The starting design was an 80-residue minibinder that lay against the Spore coat protein U/FanG domain-containing protein of an unclassified Candidatus Fonsibacter. All complexes described here were modelled, and every binding outcome is a prediction drawn from them, not a measurement.

Target sequence: MISSKKKSKILLMKSTTKLTCLIGLLIFCKSDFVKAQTTTSGTFLVSFGVSDSCSISADTMAFAPYSGSQITATSAISVNCTSGTDYAVSFNDAANSGSVYYLVKTGGSAAVDSNRLEVTFTNGSSILTQGVAAFRGTGIGSRAVAGTITGTMAALQTGKLAGSYIKIMTLNVVY

Starting binder sequence: MSERPQIDKDVVIYPEEEDGEDYYVVSLEDEGGVQDEKKFKTLKEAEEFAKNLIKQLREWARKKGVDIEIRLIREGVEEQ

This is the structural model for those sequences.
Amino acid sequence: MISSKKKSKILLMKSTTKLTCLIGLLIFCKSDFVKAQTTTSGTFLVSFGVSDSCSISADTMAFAPYSGSQITATSAISVNCTSGTDYAVSFNDAANSGSVYYLVKTGGSAAVDSNRLEVTFTNGSSILTQGVAAFRGTGIGSRAVAGTITGTMAALQTGKLAGSYIKIMTLNVVY
Amino acid sequence: MSERPQIDKDVVIYPEEEDGEDYYVVSLEDEGGVQDEKKFKTLKEAEEFAKNLIKQLREWARKKGVDIEIRLIREGVEEQ
Repeated sequence: MISSKKKSKILLMKSTTKLTCLIGLLIFCKSDFVKAQTTTSGTFLVSFGVSDSCSISADTMAFAPYSGSQITATSAISVNCTSGTDYAVSFNDAANSGSVYYLVKTGGSAAVDSNRLEVTFTNGSSILTQGVAAFRGTGIGSRAVAGTITGTMAALQTGKLAGSYIKIMTLNVVY
Repeated sequence: MSERPQIDKDVVIYPEEEDGEDYYVVSLEDEGGVQDEKKFKTLKEAEEFAKNLIKQLREWARKKGVDIEIRLIREGVEEQ
């Protein structure tokens, strides 16, 4: 029951649309293949980490449309830890390749280059990957900003389809 | 680029097994299939994650001027 559902949803989708692209030749696949001109992207940072001592939240990181030049966006990370509790915040997700994370286009696949945008994350100058402490601090018994994560989309990512690109990130707070 | 696009998303929670260990998946899905997913050891963690994901997706859509419709779907799990 469980295993087959995961795969068949991807392959058998309801895309029977018409169409159009079958003639394929251009007439009905109009501007769907825009190369590196304008893309809309978004990165979601979803906080996860609930304990009796600490909770964590993150602002959504939203990029301006990517058009081939480097762009950045930020997310402020807040924690609420009991007074005196030392903490560390890190990514819980492994990078997709090396230290690079993929945002995936709505309706697309991370396995297809034209369907993904590459992002790296820093806490200033240090590159953040899975398990690397992005911020450390001590709780004050109320919500406080732990720090700011910057995401960078490098220049010259060509061949990307227009659309909304998303990556779900999880954060961990260790006490 | 002109009109207000609408995005439809399903946030799906389902159990999974890998190498004899059970876990729970929260999957963000649309007409192209699974856009992203995350694994959790407990259903409570998965449900809390799914709630936060939906909240952030709606905030993101509002900021971008995008209409979004999100459904929470539980498959093979009991609602808490």

The binder met the target mainly through its third strand and its helix. From the strand, Asp36 and Lys38 hydrogen-bonded to the backbone of target Ile168, and Asp36 formed a salt bridge with target Lys167. From the helix, Phe49, Leu53, Leu57 and Trp60 covered a largely nonpolar surface that included target Phe44, Val46 and Ile168. Binder Lys9 and Asp30 hydrogen-bonded to a target loop, at Thr106 and Gly107 respectively.

Each variant was built on, and compared with, the best design so far, called the template.

## Variant 1: positions 32 and 37

For Gly32→Tyr + Glu37→Leu, the predicted effect on binding was unfavorable. Binder Gly32, in a loop, had only grazed target Gly107, and Glu37, in the third strand, had no lasting contact. The variant could not be placed reliably on the target. Losing glycine's flexibility may have strained the loop, but neither replacement was tested alone. The starting design remained the template.

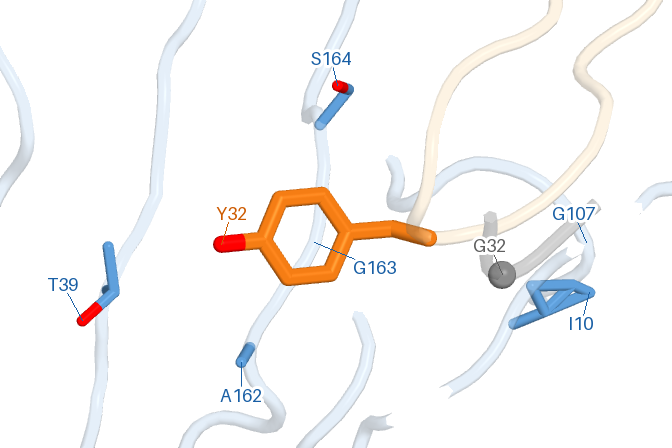
Gly32→Tyr near target Gly107, Ala162, Gly163 and Ser164, with the old side chain gray, the new one orange and target residues blue. Here and below, any dashes link polar atoms that lie close in one sampled model; the discussion ignores those that don't recur across predictions.

## Variant 2: position 28

Under Leu28→Met, the modelled interaction with the target was essentially unaffected. In the binder's second strand, leucine had rested on target Ile168, and the longer methionine reached Ile166 as well. The pose shifted, bringing binder Trp60 onto target Ile166 but separating binder Phe40 and Glu45 from target Phe48 and breaking a hydrogen bond from binder Gln56. Gains and losses apparently cancelled, and the template kept leucine.

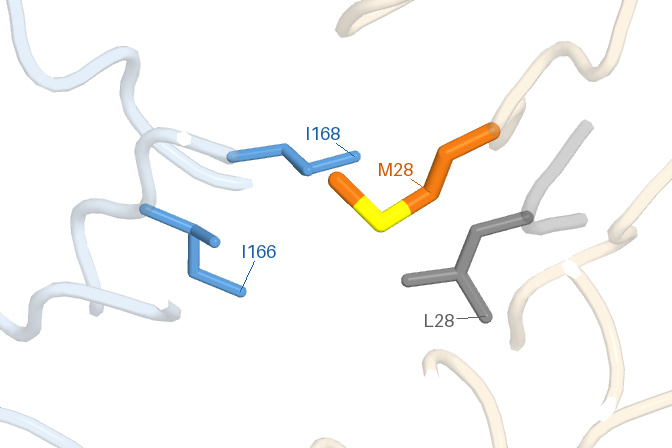
Leu28→Met beside target Ile166 and Ile168.

## Variant 3: positions 35 and 64

The predicted effect of Gln35→Leu + Lys64→Val was much stronger binding. In the binder's third strand, Gln35 had hydrogen-bonded to the backbone of target Val104 and leaned on Ile166, whereas leucine packed against Val104. In the helix, Lys64 had hydrogen-bonded to the backbone of target Phe63, whereas valine lay against Thr40. The binder also moved, setting its Glu31, Trp60 and Lys63 against target Gly107, Ile166 and Ala62 respectively.

Exposed hydrogen bonds compete with water and often contribute little, so trading them for nonpolar contact may have paid. The replacements could not be credited separately, and both entered the template.

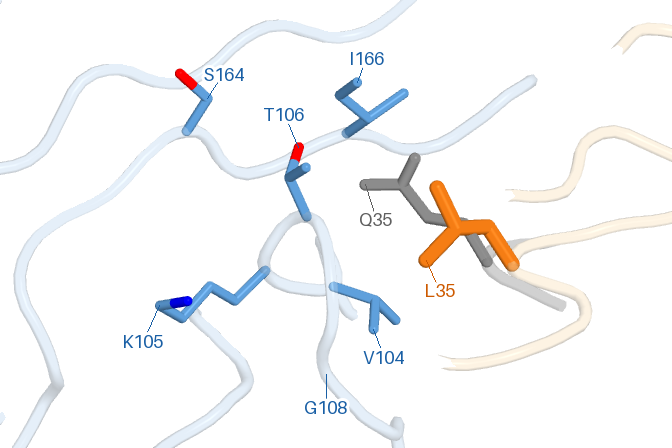
Gln35→Leu among target Val104, Lys105, Thr106 and Ile166.

## Variant 4: position 38

The Lys38→Tyr variant showed improved predicted binding. In the template, this third-strand lysine formed a salt bridge with target Asp93 and touched Thr170, but also sat near the like charge of target Lys167. Tyrosine gave up the salt bridge, packed against target Ile168 and Thr170, and hydrogen-bonded to the Ile168 backbone in a shifted pose. Relief of repulsion and broader packing plausibly outweighed the lost ion pair. Tyr38 was carried forward.

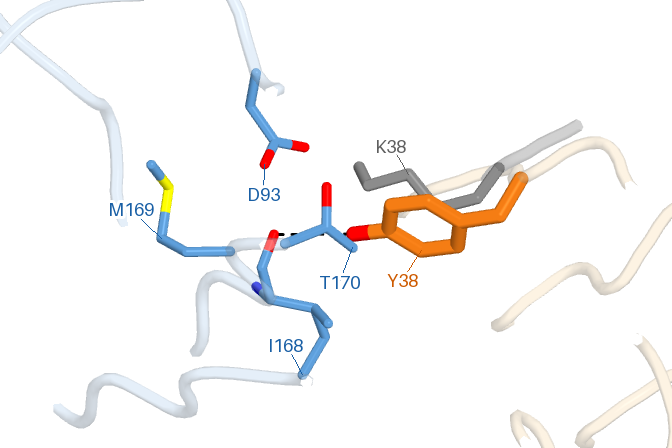
Lys38→Tyr with target Asp93, Ile168, Met169 and Thr170.

## Variant 5: position 9

For Lys9→Leu, the computed effect on binding was strongly unfavorable. Lys9, in the binder's first strand, had hydrogen-bonded to target Thr106, and leucine found no stable partner. In this template, a polar link had been removed with nothing in return, which may explain the decline. The variant was set aside.

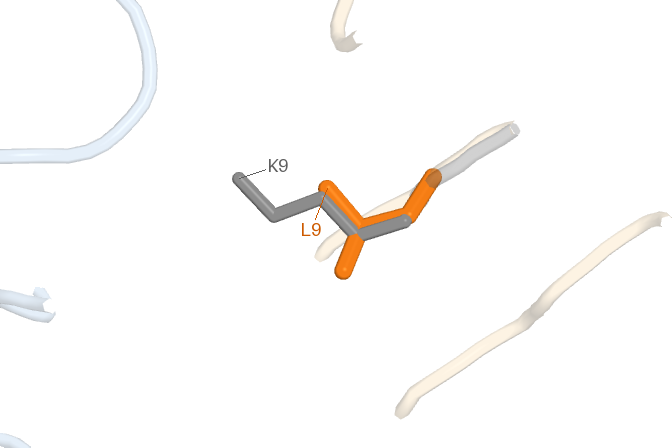
Lys9→Leu, with the old binder laid onto the new pose and no target residue close enough to be drawn.

## Variant 6: positions 9 and 63

Under Lys9→Leu + Lys63→Arg, the modelled interaction was heavily disfavored. Binder Leu9 again lost the bond to target Thr106. In the helix, Lys63 had lain against target Ala62, while arginine hydrogen-bonded to the backbone of target Thr60. The pose changed, and binder Glu59 lost its own bond to Thr60, while binder Glu31 left target Gly107. Arginine's new bond evidently brought no rescue, and the template stood.

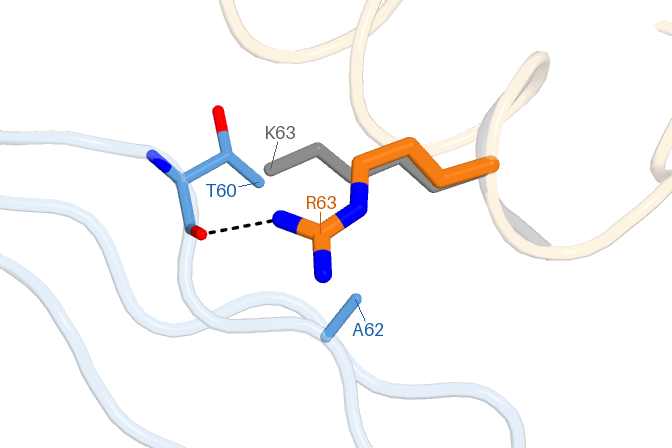
Lys63→Arg near target Thr60 and Ala62, with the old binder laid onto the new pose.

## Variant 7: positions 30 and 57

The expected effect of Asp30→Glu + Leu57→Met was much weaker binding. Binder Asp30 had nestled against target Thr106 and hydrogen-bonded to the Gly107 backbone, while Leu57, in the helix, had packed against target Ile166. No dependable pose emerged for the variant. Both replacements preserved chemical character but lengthened the side chain, suggesting that at least one site needed a close geometric fit. Neither was kept.

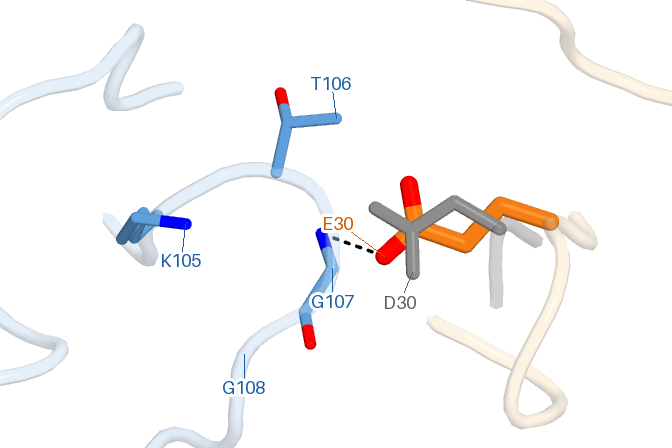
Asp30→Glu beside target Lys105, Thr106, Gly107 and Gly108.

## Variant 8: positions 30 and 31

The Asp30→Asn + Glu31→Gln variant showed greatly reduced predicted binding. These binder loop residues had lain against target Thr106 and Gly107, and with amides in place of their acids the position of the binder became uncertain. Shape changed little, so the lost negative charge, or the altered hydrogen bonding, was a plausible cause. The template retained both acids.

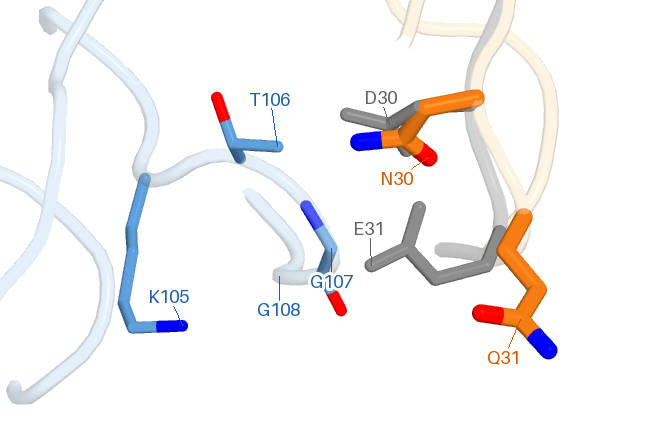
Asp30→Asn + Glu31→Gln by target Lys105, Thr106, Gly107 and Gly108, with the variant laid onto the earlier design's pose.

## Variant 9: position 63

For Lys63→Arg alone, the predicted effect on binding was severely unfavorable. Binder Lys63 had rested on target Ala62, and the arginine variant yielded no trustworthy pose. Charge was conserved, so the broader guanidinium group may have fitted poorly, although the contacts did not explain so large a loss. Lysine stayed.

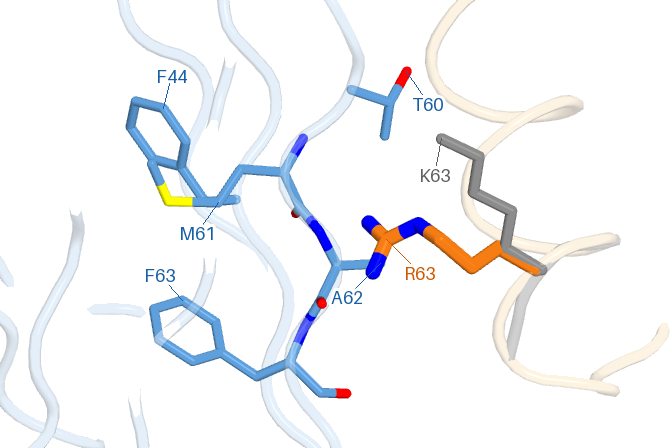
Lys63→Arg near target Thr60, Met61, Ala62 and Phe63, with the variant laid onto the earlier design's pose.

## Variant 10: positions 9 and 38

Under Lys9→Leu + Tyr38→Lys, the modelled interaction was favored. Binder Leu9 gave up the bond to target Thr106 and only brushed Ile166. The restored Lys38 regained its salt bridge with target Asp93 and, despite nearby Lys167, held the packing and backbone bond that tyrosine had made at Ile168. In the shifted pose, binder Leu35 met target Thr106 and binder Asp36 packed against Ile168 again.

Each replacement depended on its setting: Leu9 had been costly alongside Tyr38, and Lys38 had trailed tyrosine alongside Lys9. Together they seemingly allowed the third strand to seat better. This pair became the template.

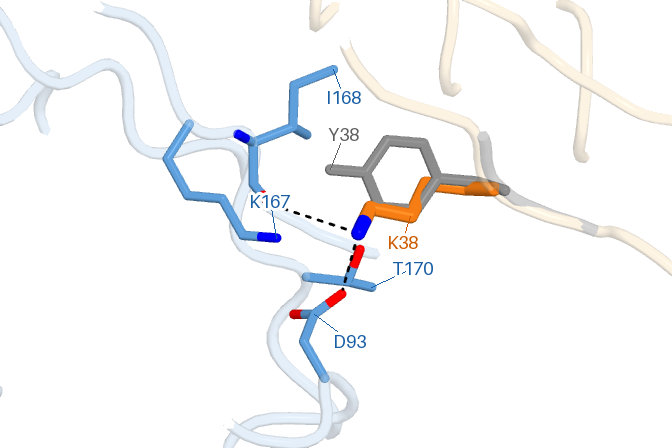
Tyr38→Lys with target Asp93, Lys167, Ile168 and Thr170, the old binder being laid onto the new pose.

## Variant 11: positions 30 and 36

The predicted effect of Asp30→Val + Asp36→Trp was far weaker binding. Binder Asp30 had bonded to the backbone of target Gly107, and Asp36 had paired with target Lys167 while bonding to and packing against Ile168. The variant could not be positioned with confidence. Neither new side chain could take over an aspartate's charge interactions, and tryptophan added considerable bulk, so either might have been responsible. The template was unchanged.

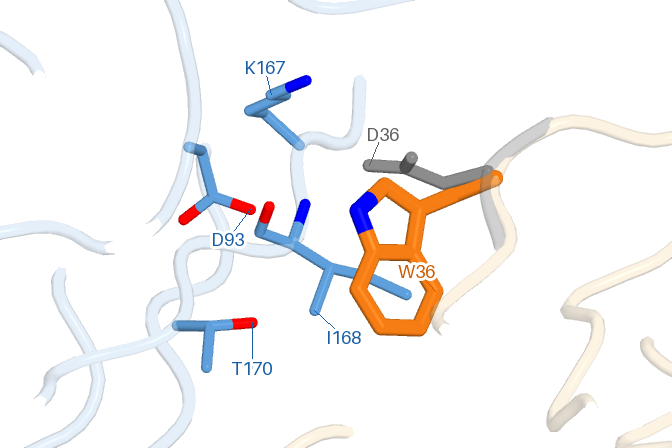
Asp36→Trp among target Asp93, Lys167, Ile168 and Thr170, with the variant laid onto the earlier design's pose.

## Variant 12: positions 6 and 52

The Gln6→Lys + Asn52→Ser variant showed improved computed binding. Position 6, in the binder's first strand, made no persistent contact before or after. In the helix, Asn52 had also been free of the target, and serine just reached target Val46. Binder Gln56 lost a bond to target Thr60 but settled on Phe44, and binder Val66 came against target Thr40. The benefit was probably indirect and could not be assigned to either replacement. Both joined the template.

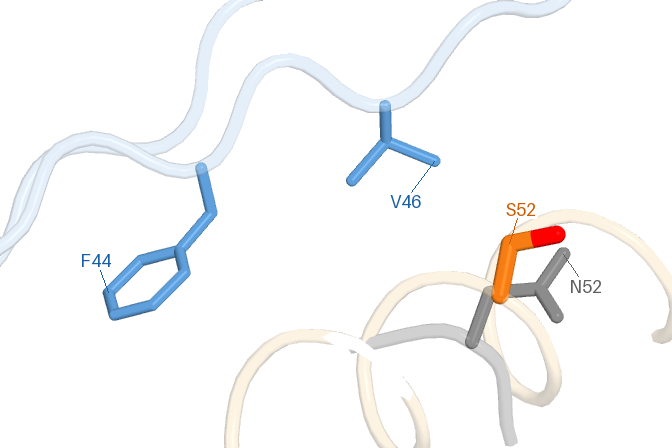
Asn52→Ser near target Phe44 and Val46.

## Variant 13: positions 64 and 66

For Val64→Met + Val66→Glu, the predicted effect on binding was strongly unfavorable. Binder Val64 by now only skimmed target Ala62 and Phe63, and methionine added little. In the following loop, glutamate exchanged the packing of Val66 on target Thr40 for hydrogen bonds to target Ser41 and Ser164. Elsewhere, binder Gln56 gained hydrogen bonds, but binder Ile7, Phe40 and Phe49 lost their packing on target Thr106, Phe48 and Val46. The added polar contacts apparently could not repay the lost nonpolar ones. Both valines were retained.

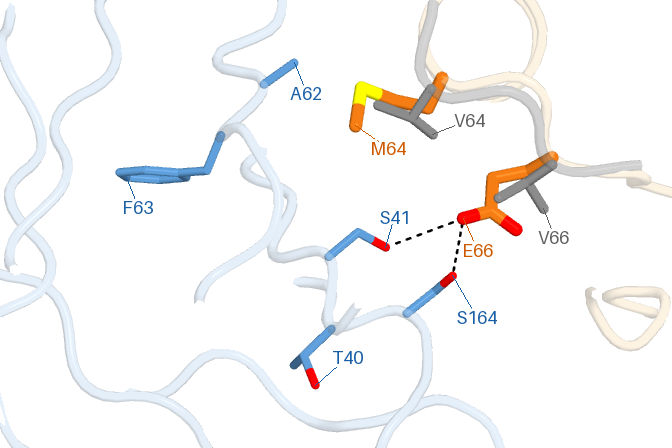
Val64→Met + Val66→Glu with target Thr40, Ser41, Ala62, Phe63 and Ser164.

## Variant 14: position 40

Under Phe40→Arg, the modelled interaction was about the same. Both side chains, projecting from the binder's third strand, packed against target Phe48. Arginine's aliphatic stem and flat, charged tip can each lie against an aromatic ring, which may be why it stood in for phenylalanine. The template kept Phe40.

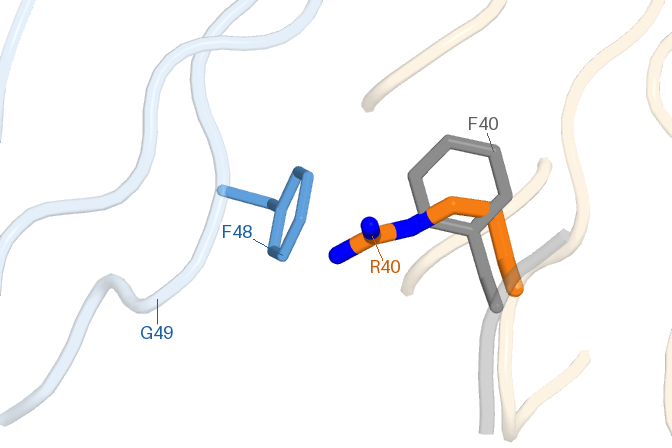
Phe40→Arg beside target Phe48 and Gly49.

## Variant 15: positions 38 and 53

The expected effect of Lys38→Glu + Leu53→Phe was much weaker binding. At binder position 38, the salt bridge with target Asp93 became a meeting of like charges, and the contacts with target Ile168 disappeared. In the helix, Leu53 had fitted among target Phe44, Val46 and Ile168; phenylalanine kept Ile168 but otherwise met target Leu26 and Phe28. The binder moved, and its Phe40, Phe49 and Gln56 lost packing contacts. Repulsion and excess bulk were both plausible causes, and the variant was dropped.

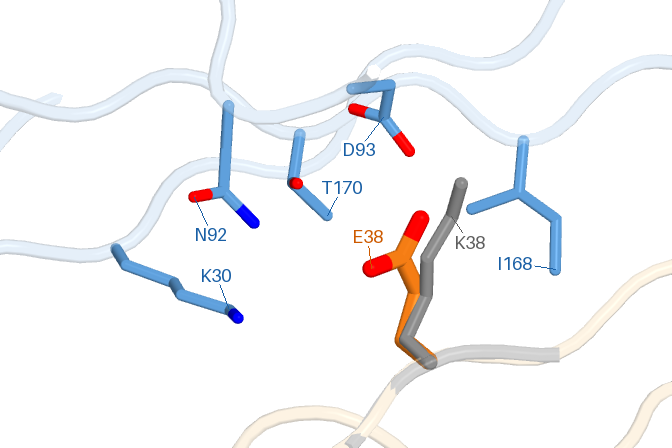
Lys38→Glu near target Asp93, Ile168 and Thr170, with the old binder laid onto the new pose.

## Variant 16: positions 9 and 52

The Leu9→Asn + Ser52→Arg variant showed greatly reduced predicted binding. Binder Asn9, like leucine, merely grazed target Ile166. Arg52 traded serine's light touch on target Val46 for a hydrogen bond to the Ser47 backbone. Despite some new packing elsewhere, binder Leu53, Gln56 and Trp60 lost contact with target Val46, Phe44 and Thr40 respectively. The long arginine may have unsettled the helix's fit, though its effect was not isolated. The template stood.

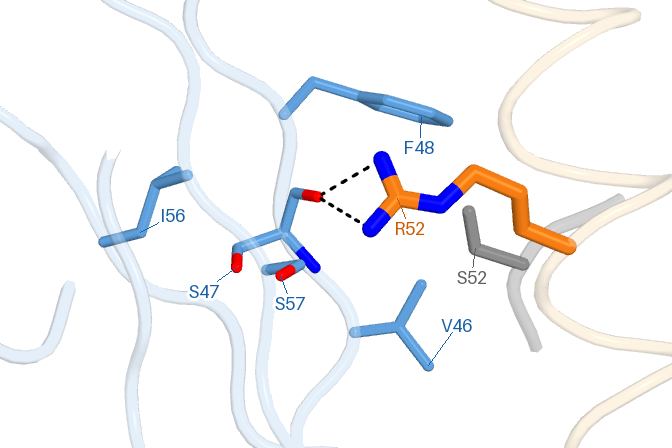
Ser52→Arg near target Val46, Ser47 and Phe48.

## The resulting design

The best design overall was variant 12, which carried Gln6→Lys + Lys9→Leu + Gln35→Leu + Asn52→Ser + Lys64→Val. It was predicted to bind far better than the starting design, and its interface was modelled with confidence.

Final binder sequence: MSERPKIDLDVVIYPEEEDGEDYYVVSLEDEGGVLDEKKFKTLKEAEEFAKSLIKQLREWARKVGVDIEIRLIREGVEEQ

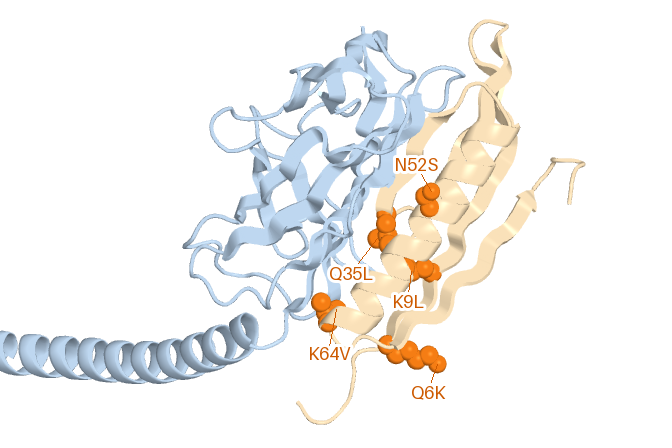
The whole final complex, with the target pale blue, the binder pale orange and the side chains that differ from the start shown as orange spheres.

## What the target favored

The predictions favored a nonpolar core held by a few well-placed polar groups. Binder Leu28, Phe49, Leu53 and Leu57 covered target Phe44, Val46 and Ile168, while the large ring of Trp60 spanned the region around target Gly42 and Phe44, and Gln56 bonded to the target backbone. Aliphatic side chains suited the margins, with binder Ile7 and Leu35 on target Thr106 and Val66 on target Thr40. Position 28 tolerated methionine, and position 40 accepted either phenylalanine or arginine against target Phe48.

The favored polar anchors were binder Asp30 at the backbone of target Gly107, Asp36 opposite target Lys167, and Lys38 opposite target Asp93. The best models also combined Leu9 with Lys38, and had a small residue at 52, lysine at 63 and valine at 64.

The predictions argued against arginine at binder position 63 and against pairing Leu9 with Tyr38. Less certainly, since these replacements came in pairs, they disfavored replacing Asp30 or Asp36, placing an acid at 38 or 66, and adding bulk at 32, 52 or 53. New hydrogen bonds were a poor bargain in these models when they came at the expense of the helix's nonpolar packing.